The target was a transcriptional repressor from Bacteroidota, possibly just one domain of it: MTVKECCEIMERAGVKPTSIRILTYKAVSELHDTFSLGDLENLLEDVDKSSLFRALRTLSDHHLIHALEDGSGSVKYCVCHNHGACTEEEHHCHFFCEQCKKTYCLEDCVVPKANLPQGFEAHEVNYVIKGICSNCKKA

Our starting design was a minibinder of 94 residues: GRERSTDELIDKFLRLFVQIYFKAKKMKRSGFEEGDEKDIKELYRLIEEFFKLFVELAKKDPPEFIKLLKIFIKFFEEMEEEEEEEIELFAARQ

In silico complex, binder last:
């Protein structure tokens, strides 16, 4: 993904394409797996942790990435591929492999819509399937 | 050898520029008197690499080079805004 493409996607999502946001989004969009803030710190050496955290927060607030809990004990993030942006109504399921500890984004898996009691307002849905991935099953 | 694309040059250039900024910022905060020579030599290496890429991009793709210059001018404004936000957040916690 080019810097120009990152800028176009970010502007479409309402994100001002600052230098830190561009570097953050470009770095994580080239990942195919989930990532942590620590992973990003290793990719963008010397950049202050606070600057990276604020970039992730902005990208998450505008649905270019989303936070998830995969059972590993730390917050992970996933980039929304193939859509250019995620909407609040579109959620993706994730698959956590208990053997290799890798988390997959299942883009073709639609998260079921829950019927909430009257007056309840949902702000986040975290849909994670846990099991053994095909690579680990073959081994 | 594969010749580097314009996009590869822009990515490396932007990354080095941001890295130089934050490395200089950390050196200023720490006040390393005895370590200054090592840190200065490392910073000098990053700056030297940055300018090599700067010249390479200016020769390879002059229109994209001009766009990159605009990003640099804007970067310093962005960093000033972040510092002001951090000060305000710290004051709000008091």
């Amino acid at each position: 993904m080019t810097v120009k493409e990152c800028c176009e996607i970010m502007e479409r999502a309402g994100v001002k394409p600052t230098s830190i946001r561009i570097l953050t989004y470009k770095a994580v969009s080239e990942l195919h797996d989930t990532f942590s803030l620590g992973d990003l710190e290793n990719l963008l050496e010397d950049v202050d942790k606070s600057s990276l955290f604020r970039a992730l927060r902005t990208l998450s607030d505008h649905h270019l990435i989303h936070a998830l809990e995969d059972g590993s004990g730390s917050v992970k993030y996933c980039v929304c591929h193939n859509h250019g942006a995620c909407t609040e109504e579109e959620h993706h399921c994730h698959f956590f492999c208990e053997q290799c500890k890798k988390t997959y984004c299942l883009e073709d898996c639609v998260v079921p819509k829950a019927n909430l009691p009257q007056g309840f307002e949902a702000h986040e849905v975290n849909y994670v399937i846990k099991g053994i991935c095909s690579n680990c099953k073959k081994a | 050898g594969r010749e580097r694309s314009t996009d590869e040059l822009i990515d490396k250039f932007l990354r080095l520029f941001v890295q130089i900024y934050f490395k200089a910022k950390k050196m200023k905060r720490s006040g390393f008197e005895e370590g200054d020579e090592k840190d200065i030599k490392e910073l000098y290496r990053l700056i030297e690499e940055f300018f090599k890429l700067f010249v390479e991009l200016a020769k390879k793709d002059p229109p994209e080079f001009i766009k990159l210059l605009k990003i640099f001018i804007k970067f310093f404004e962005e960093m000033e805004e972040e510092e002001e936000e951090e000060i305000e957040l710290f004051a709000a916690r008091q």

The binder met the target with its first and third helices. At the centre of the site lay the target's Ser19, Ile20, Ile22 and Leu23, with Val3 and Lys26 off to one side. Around them were an acidic loop from Glu45 to Asp48 and the basic residues Lys16, Arg21 and Arg54.

Every structure and every shift in binding came from computation, with nothing measured. Each mutant of the binder was compared with the parent sequence, meaning the best design up to that point.

## Mutant 1

Gln19→Arg + Phe22→Lys: a far worse binder, by prediction. In the parent, Gln19 hydrogen-bonded to the target's Asp46, and Phe22 lay against its Ile20 and acidic loop. The mutant could not be placed reliably. Trading a ring for a charge may have cost hydrophobic contact, but we could not separate the two mutations.

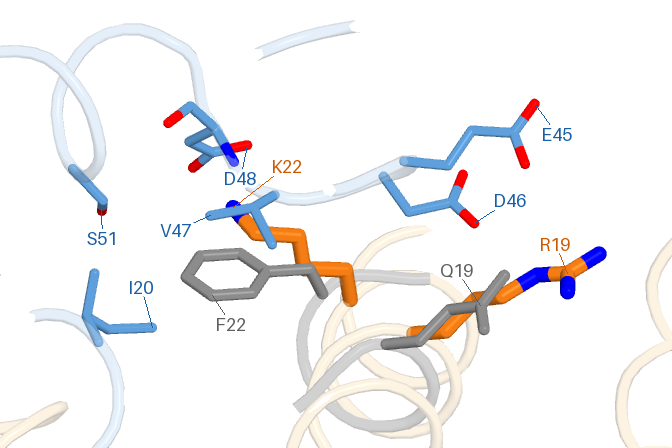
Gln19→Arg + Phe22→Lys, laid onto the parent's pose near the target's Ile20 and Glu45 to Asp48, with old side chains gray, new ones orange and target residues blue. Each close-up shows one of several predicted models, with close polar atoms joined by dashes; a bond that most other predictions lack is treated as absent in the text.

## Mutant 2

What Asp11→Glu + Glu78→Lys did to predicted binding was weaken it sharply. Asp11 had touched the target's Lys26, while Glu78 had met its Thr18 and the backbone of Ser19. Again no trustworthy pose emerged. Reversing a charge near the target's Arg21 was one plausible cause.

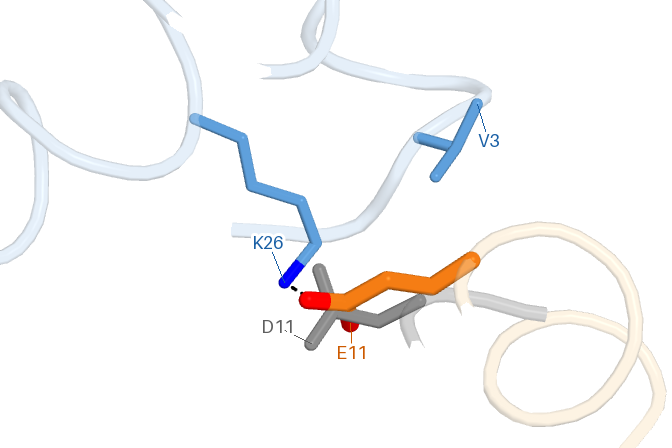
Asp11→Glu beside the target's Val3 and Lys26.

## Mutant 3

Compared with the parent sequence, the binder carrying Arg15→Tyr showed a loss of predicted affinity. Arginine had reached along the target's Leu23 and Leu44 to hydrogen-bond with the backbone of Glu45. Tyrosine only grazed Leu23, suggesting that a stiff ring could not follow that path.

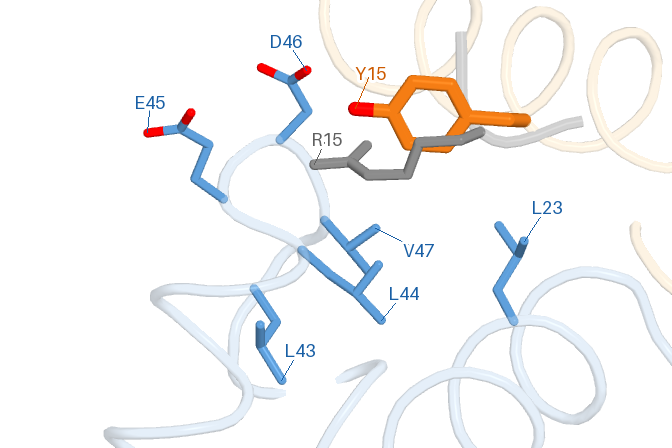
Arg15→Tyr near the target's Leu23 and Leu43 to Val47.

## Mutant 4

Lys74→Asn: a better binder in the model. The lysine had sat close to the target's Lys16, positive beside positive. Asparagine rested against the target's Lys16 and Thr18 and hydrogen-bonded to the backbone of Pro17, so it probably replaced a repulsion with an attraction. This became the parent sequence.

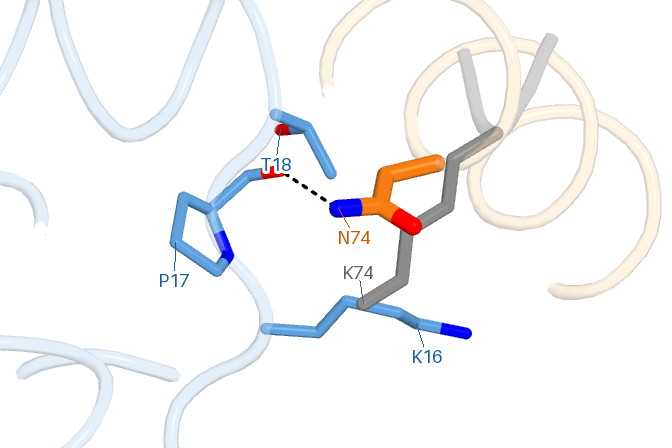
Lys74→Asn by the target's Lys16, Pro17 and Thr18, with the old binder laid onto the new pose.

## Mutant 5

The predicted effect of Ser5→Glu + Lys25→Arg was to strengthen binding. Position 5 had no lasting target contact either way, and arginine kept lysine's salt bridge to the target's Asp48. Elsewhere, the binder's Asp7 gained a bridge to the target's Lys26, while the binder's Arg29 lost its own to Asp48. Neither mutation clearly explained the gain, and both were carried forward.

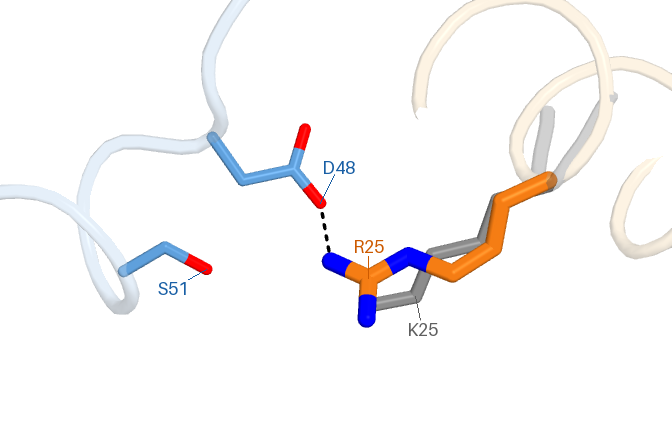
Lys25→Arg beside the target's Asp48 and Ser51.

## Mutant 6

Against this new parent, the binder carrying Asp7→Trp + Gln19→His showed essentially no change in computed affinity. Tryptophan gave up aspartate's polar bonds to the target's Val3 and Lys26 and leaned on Val3 and Lys4, perhaps an even trade. Histidine preserved the hydrogen bond to the target's Asp46. We kept neither.

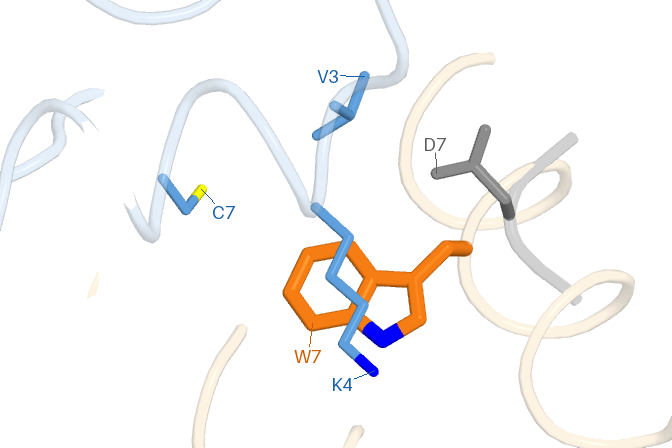
Asp7→Trp near the target's Val3, Lys4 and Cys7, with the old binder laid onto the new pose.

## Mutant 7

Tyr21→His: a worse binder, as modelled. Neither residue made steady contact with the target, so direct contacts did not explain the loss. Tyrosine may have supported the binder's own fold.

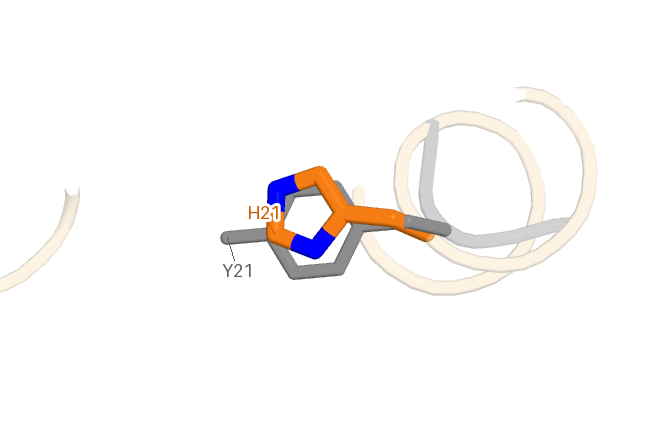
Tyr21→His, with no target residue near enough to draw.

## Mutant 8

What Arg25→Tyr + Glu86→Ala did was greatly weaken predicted binding. Tyrosine lost the salt bridge to the target's Asp48, whereas Glu86 had only brushed the target. That pointed toward position 25, although the binder's Glu82 and Glu85 also lost bonds to the target's Ser51 and Arg54, respectively.

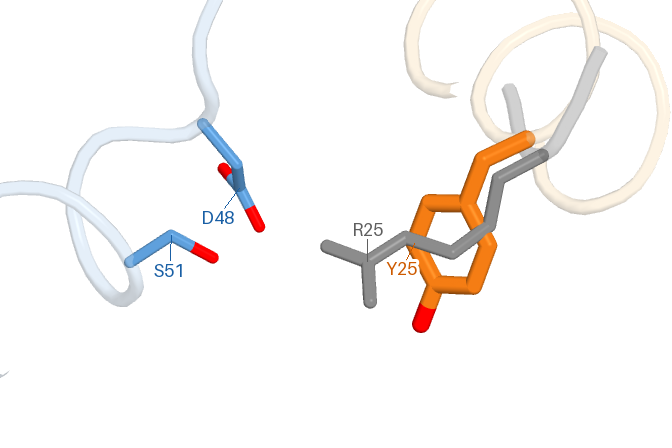
Arg25→Tyr beside the target's Asp48 and Ser51.

## Mutant 9

Relative to the parent, the binder carrying Arg15→Met + Glu85→Trp lost predicted affinity. Methionine still lay against the target's Leu23, as arginine had. Tryptophan, however, gave up glutamate's salt bridge to the target's Arg54 and found no replacement, making it the likelier cause.

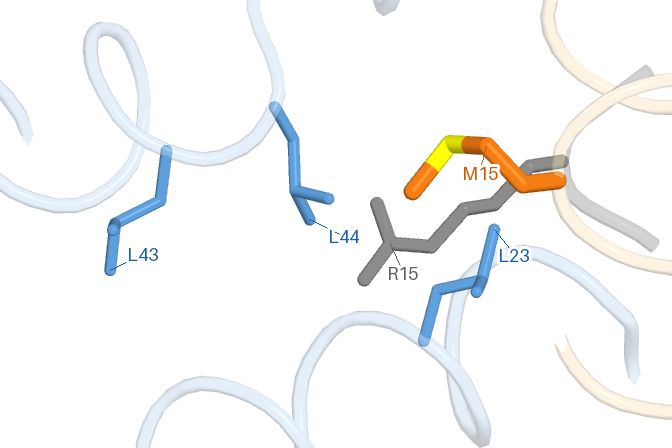
Arg15→Met near the target's Leu23, Leu43 and Leu44.

## Mutant 10

Leu14→Ala: a much worse binder, by computation. Leucine had nestled among the target's Val3, Ile22 and Leu23, while alanine reached only Ser19 and Leu23. A lone methyl group presumably left this hydrophobic patch underfilled.

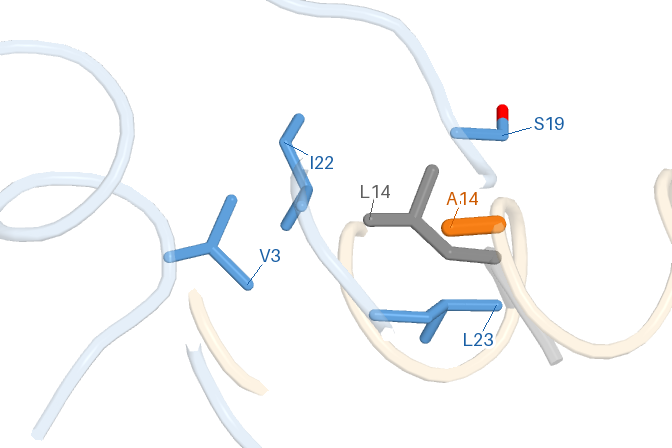
Leu14→Ala among the target's Val3, Ser19, Ile22 and Leu23.

## Mutant 11

The modelled effect of Gln19→His + Phe22→Leu was to weaken binding severely. Phenylalanine had stretched from the target's Ile20 across the acidic loop to Ser51, but leucine touched only Val47. Histidine stayed against the target's Asp46 without a hydrogen bond. Since mutant 6 had tolerated that histidine, the missing ring seemed the main problem.

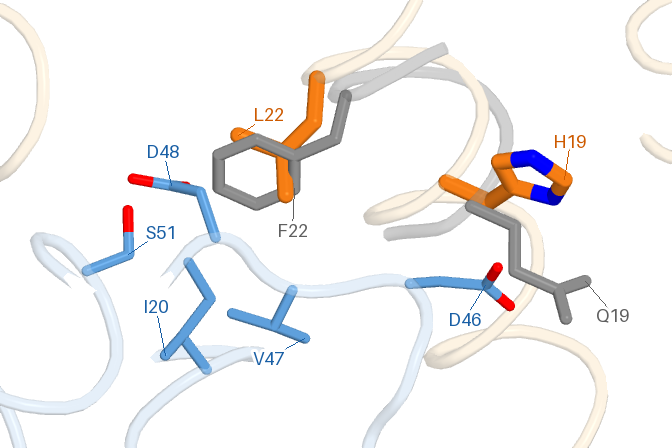
Gln19→His + Phe22→Leu near the target's Ile20, Asp46 to Asp48 and Ser51.

## Mutant 12

Next to the parent, the binder carrying Asp11→Val showed about the same predicted affinity. Valine exchanged a salt bridge with the target's Lys26 for simple contact with it, so that bridge appeared dispensable. The parent stayed as it was.

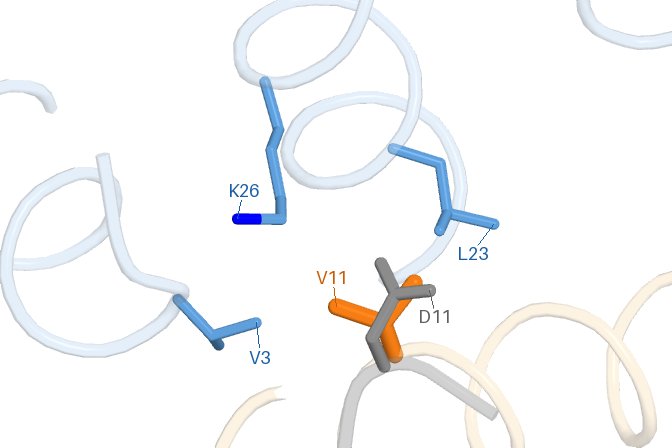
Asp11→Val near the target's Val3, Leu23 and Lys26.

## Mutant 13

Asn74→Tyr + Glu85→Phe: a poorer binder, by prediction. Tyrosine touched the target's Lys16 and Pro17 but lacked asparagine's hydrogen bond to the backbone. Phenylalanine lost the salt bridge to the target's Arg54. Either loss could have been responsible.

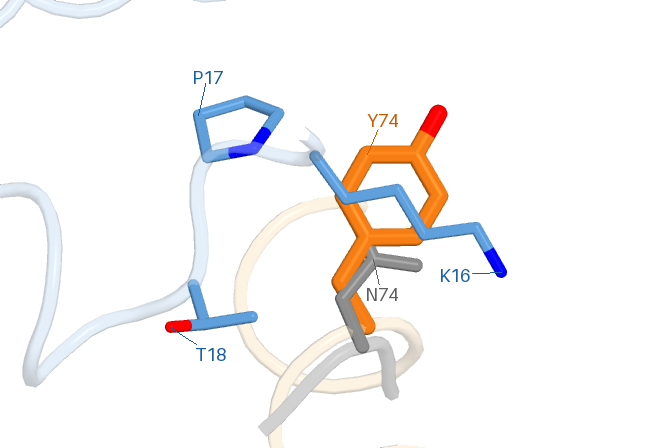
Asn74→Tyr by the target's Lys16, Pro17 and Thr18.

## Mutant 14

What Glu78→Ser + Met79→Ser did to computed binding was weaken it. Glutamate had hydrogen-bonded to the target's Thr18 and paired with its Arg21, and the short, neutral serine hardly reached either. Position 79 also lost its faint contact with the target's Ile20 and Ser51. Glu78 probably mattered more.

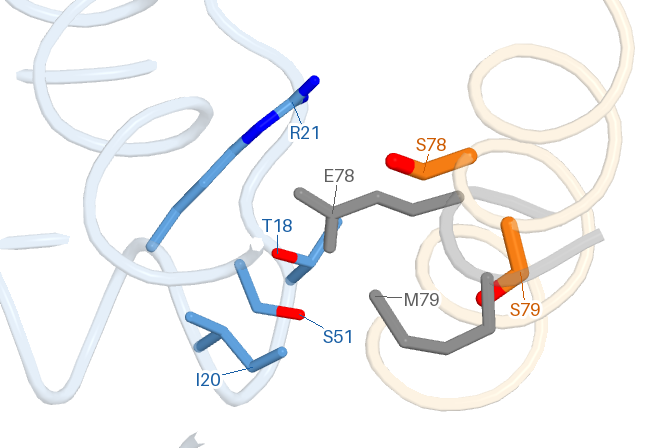
Glu78→Ser + Met79→Ser near the target's Thr18, Ile20, Arg21 and Ser51.

## Mutant 15

Compared with the parent, the binder carrying Gln19→Arg + Ile71→His gained predicted affinity. Where glutamine had hydrogen-bonded to the target's Asp46, arginine formed salt bridges with both Glu45 and Asp46, a natural match for an acidic loop. Isoleucine had touched the target's Thr18, Ser19 and Ile22; histidine settled against Cys7, Pro17 and Ile22, its backbone hydrogen-bonding to Ser19. The binder's Lys23 also paired with the target's Asp46.

We could not divide the credit, and both mutations entered the parent sequence. In hindsight, mutant 1 had probably suffered from Phe22→Lys.

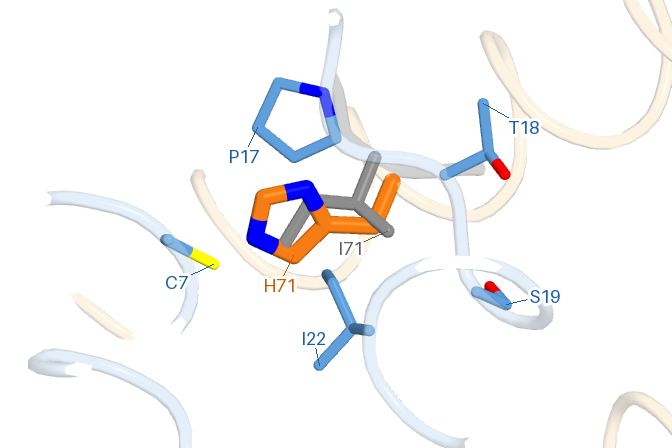
Ile71→His among the target's Cys7, Pro17, Thr18, Ser19 and Ile22.

## Mutant 16

Asp7→Pro + Phe22→Leu: a far weaker binder in the model, with no dependable pose. Asp7 had bonded to the target's Val3 and Lys26, and Phe22 had covered its Ile20, Val47, Asp48 and Ser51. Proline may have disturbed the first helix, and leucine repeated the loss of the ring.

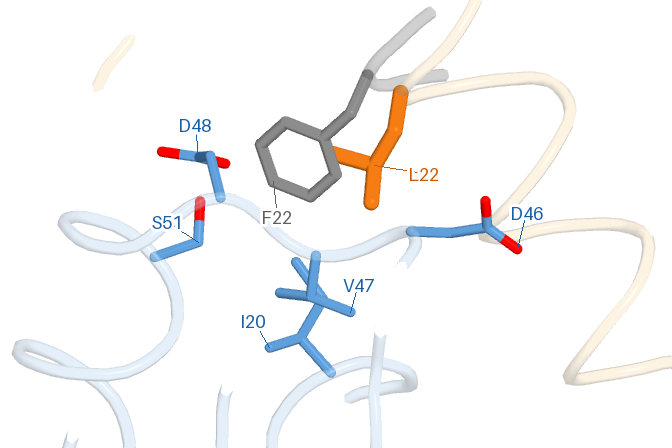
Phe22→Leu near the target's Ile20, Asp46 to Asp48 and Ser51.

## Mutant 17

The predicted effect of Asp11→Glu + Glu78→Tyr was to weaken binding greatly. Glu11 kept the salt bridge to the target's Lys26. Tyrosine lay against the target's Thr18, Ile20 and Arg21 but lost glutamate's hydrogen bond and salt bridge. That implicated position 78, though Asp11→Glu, also present in mutant 2, was never tested alone.

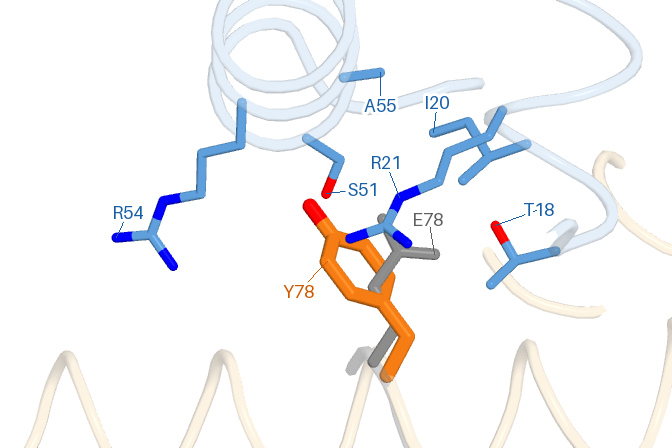
Glu78→Tyr near the target's Thr18, Ile20, Arg21 and Arg54.

## Mutant 18

Against the parent, the binder carrying Glu86→Ile showed no real change in predicted affinity. A salt bridge to the target's Arg54 disappeared, but the binder's Glu85 still paired with that arginine and perhaps sufficed. The mutation was not kept.

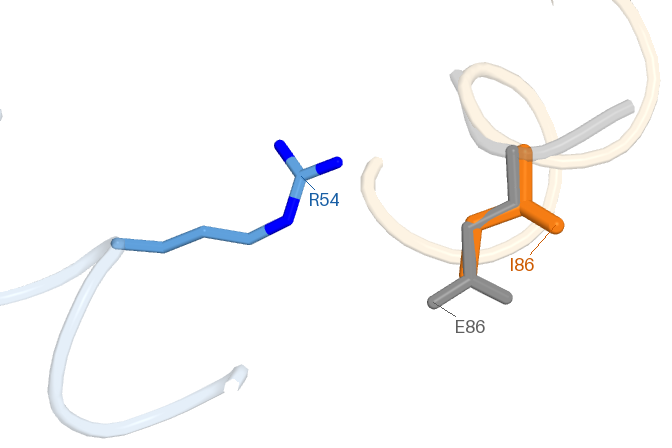
Glu86→Ile beside the target's Arg54.

## The resulting design

The best design overall was mutant 15: GRERETDELIDKFLRLFVRIYFKARKMKRSGFEEGDEKDIKELYRLIEEFFKLFVELAKKDPPEFIKLLKHFINFFEEMEEEEEEEIELFAARQ

It carried Ser5→Glu + Gln19→Arg + Lys25→Arg + Ile71→His + Lys74→Asn. It was predicted to bind far better than the starting design, through a confidently modelled interface.

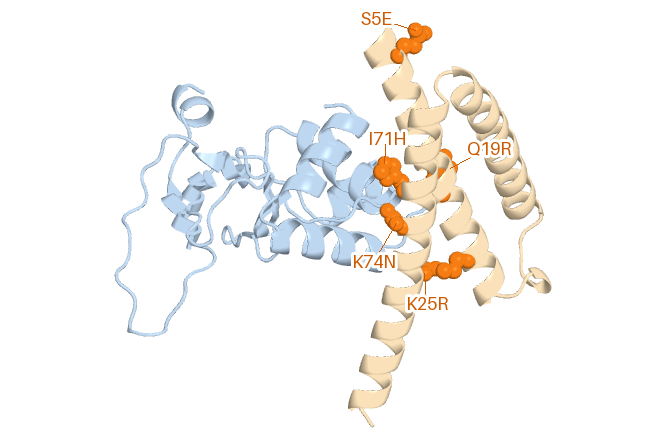
The whole final complex, with the target pale blue, the binder pale orange and side chains that differ from the start as orange spheres.

So what did this target want from a binder? The predictions favored a hydrophobic centre, with a full-sized leucine at position 14 against the target's Val3 and Leu23, and phenylalanine at 22 spanning its Ile20 and Val47. Around that centre they favored complementary charge: arginines at 19 and 25 facing the acidic loop, and glutamates at 78 and 85 facing the target's Arg21 and Arg54. Along the target's Pro17 to Ser19, they favored asparagine at 74 and histidine at 71. Of these preferences, only those at 14 and 74 were isolated by single mutations.

Positions 11 and 86 tolerated hydrophobic replacements, and 7 apparently did too. The predictions argued against shrinking the central side chains, placing a positive charge beside the target's Lys16, and substituting aromatic rings for the polar residues at 15, 25, 74, 78 and 85. They also favored keeping the binder's Tyr21, even though it made no steady contact with the target.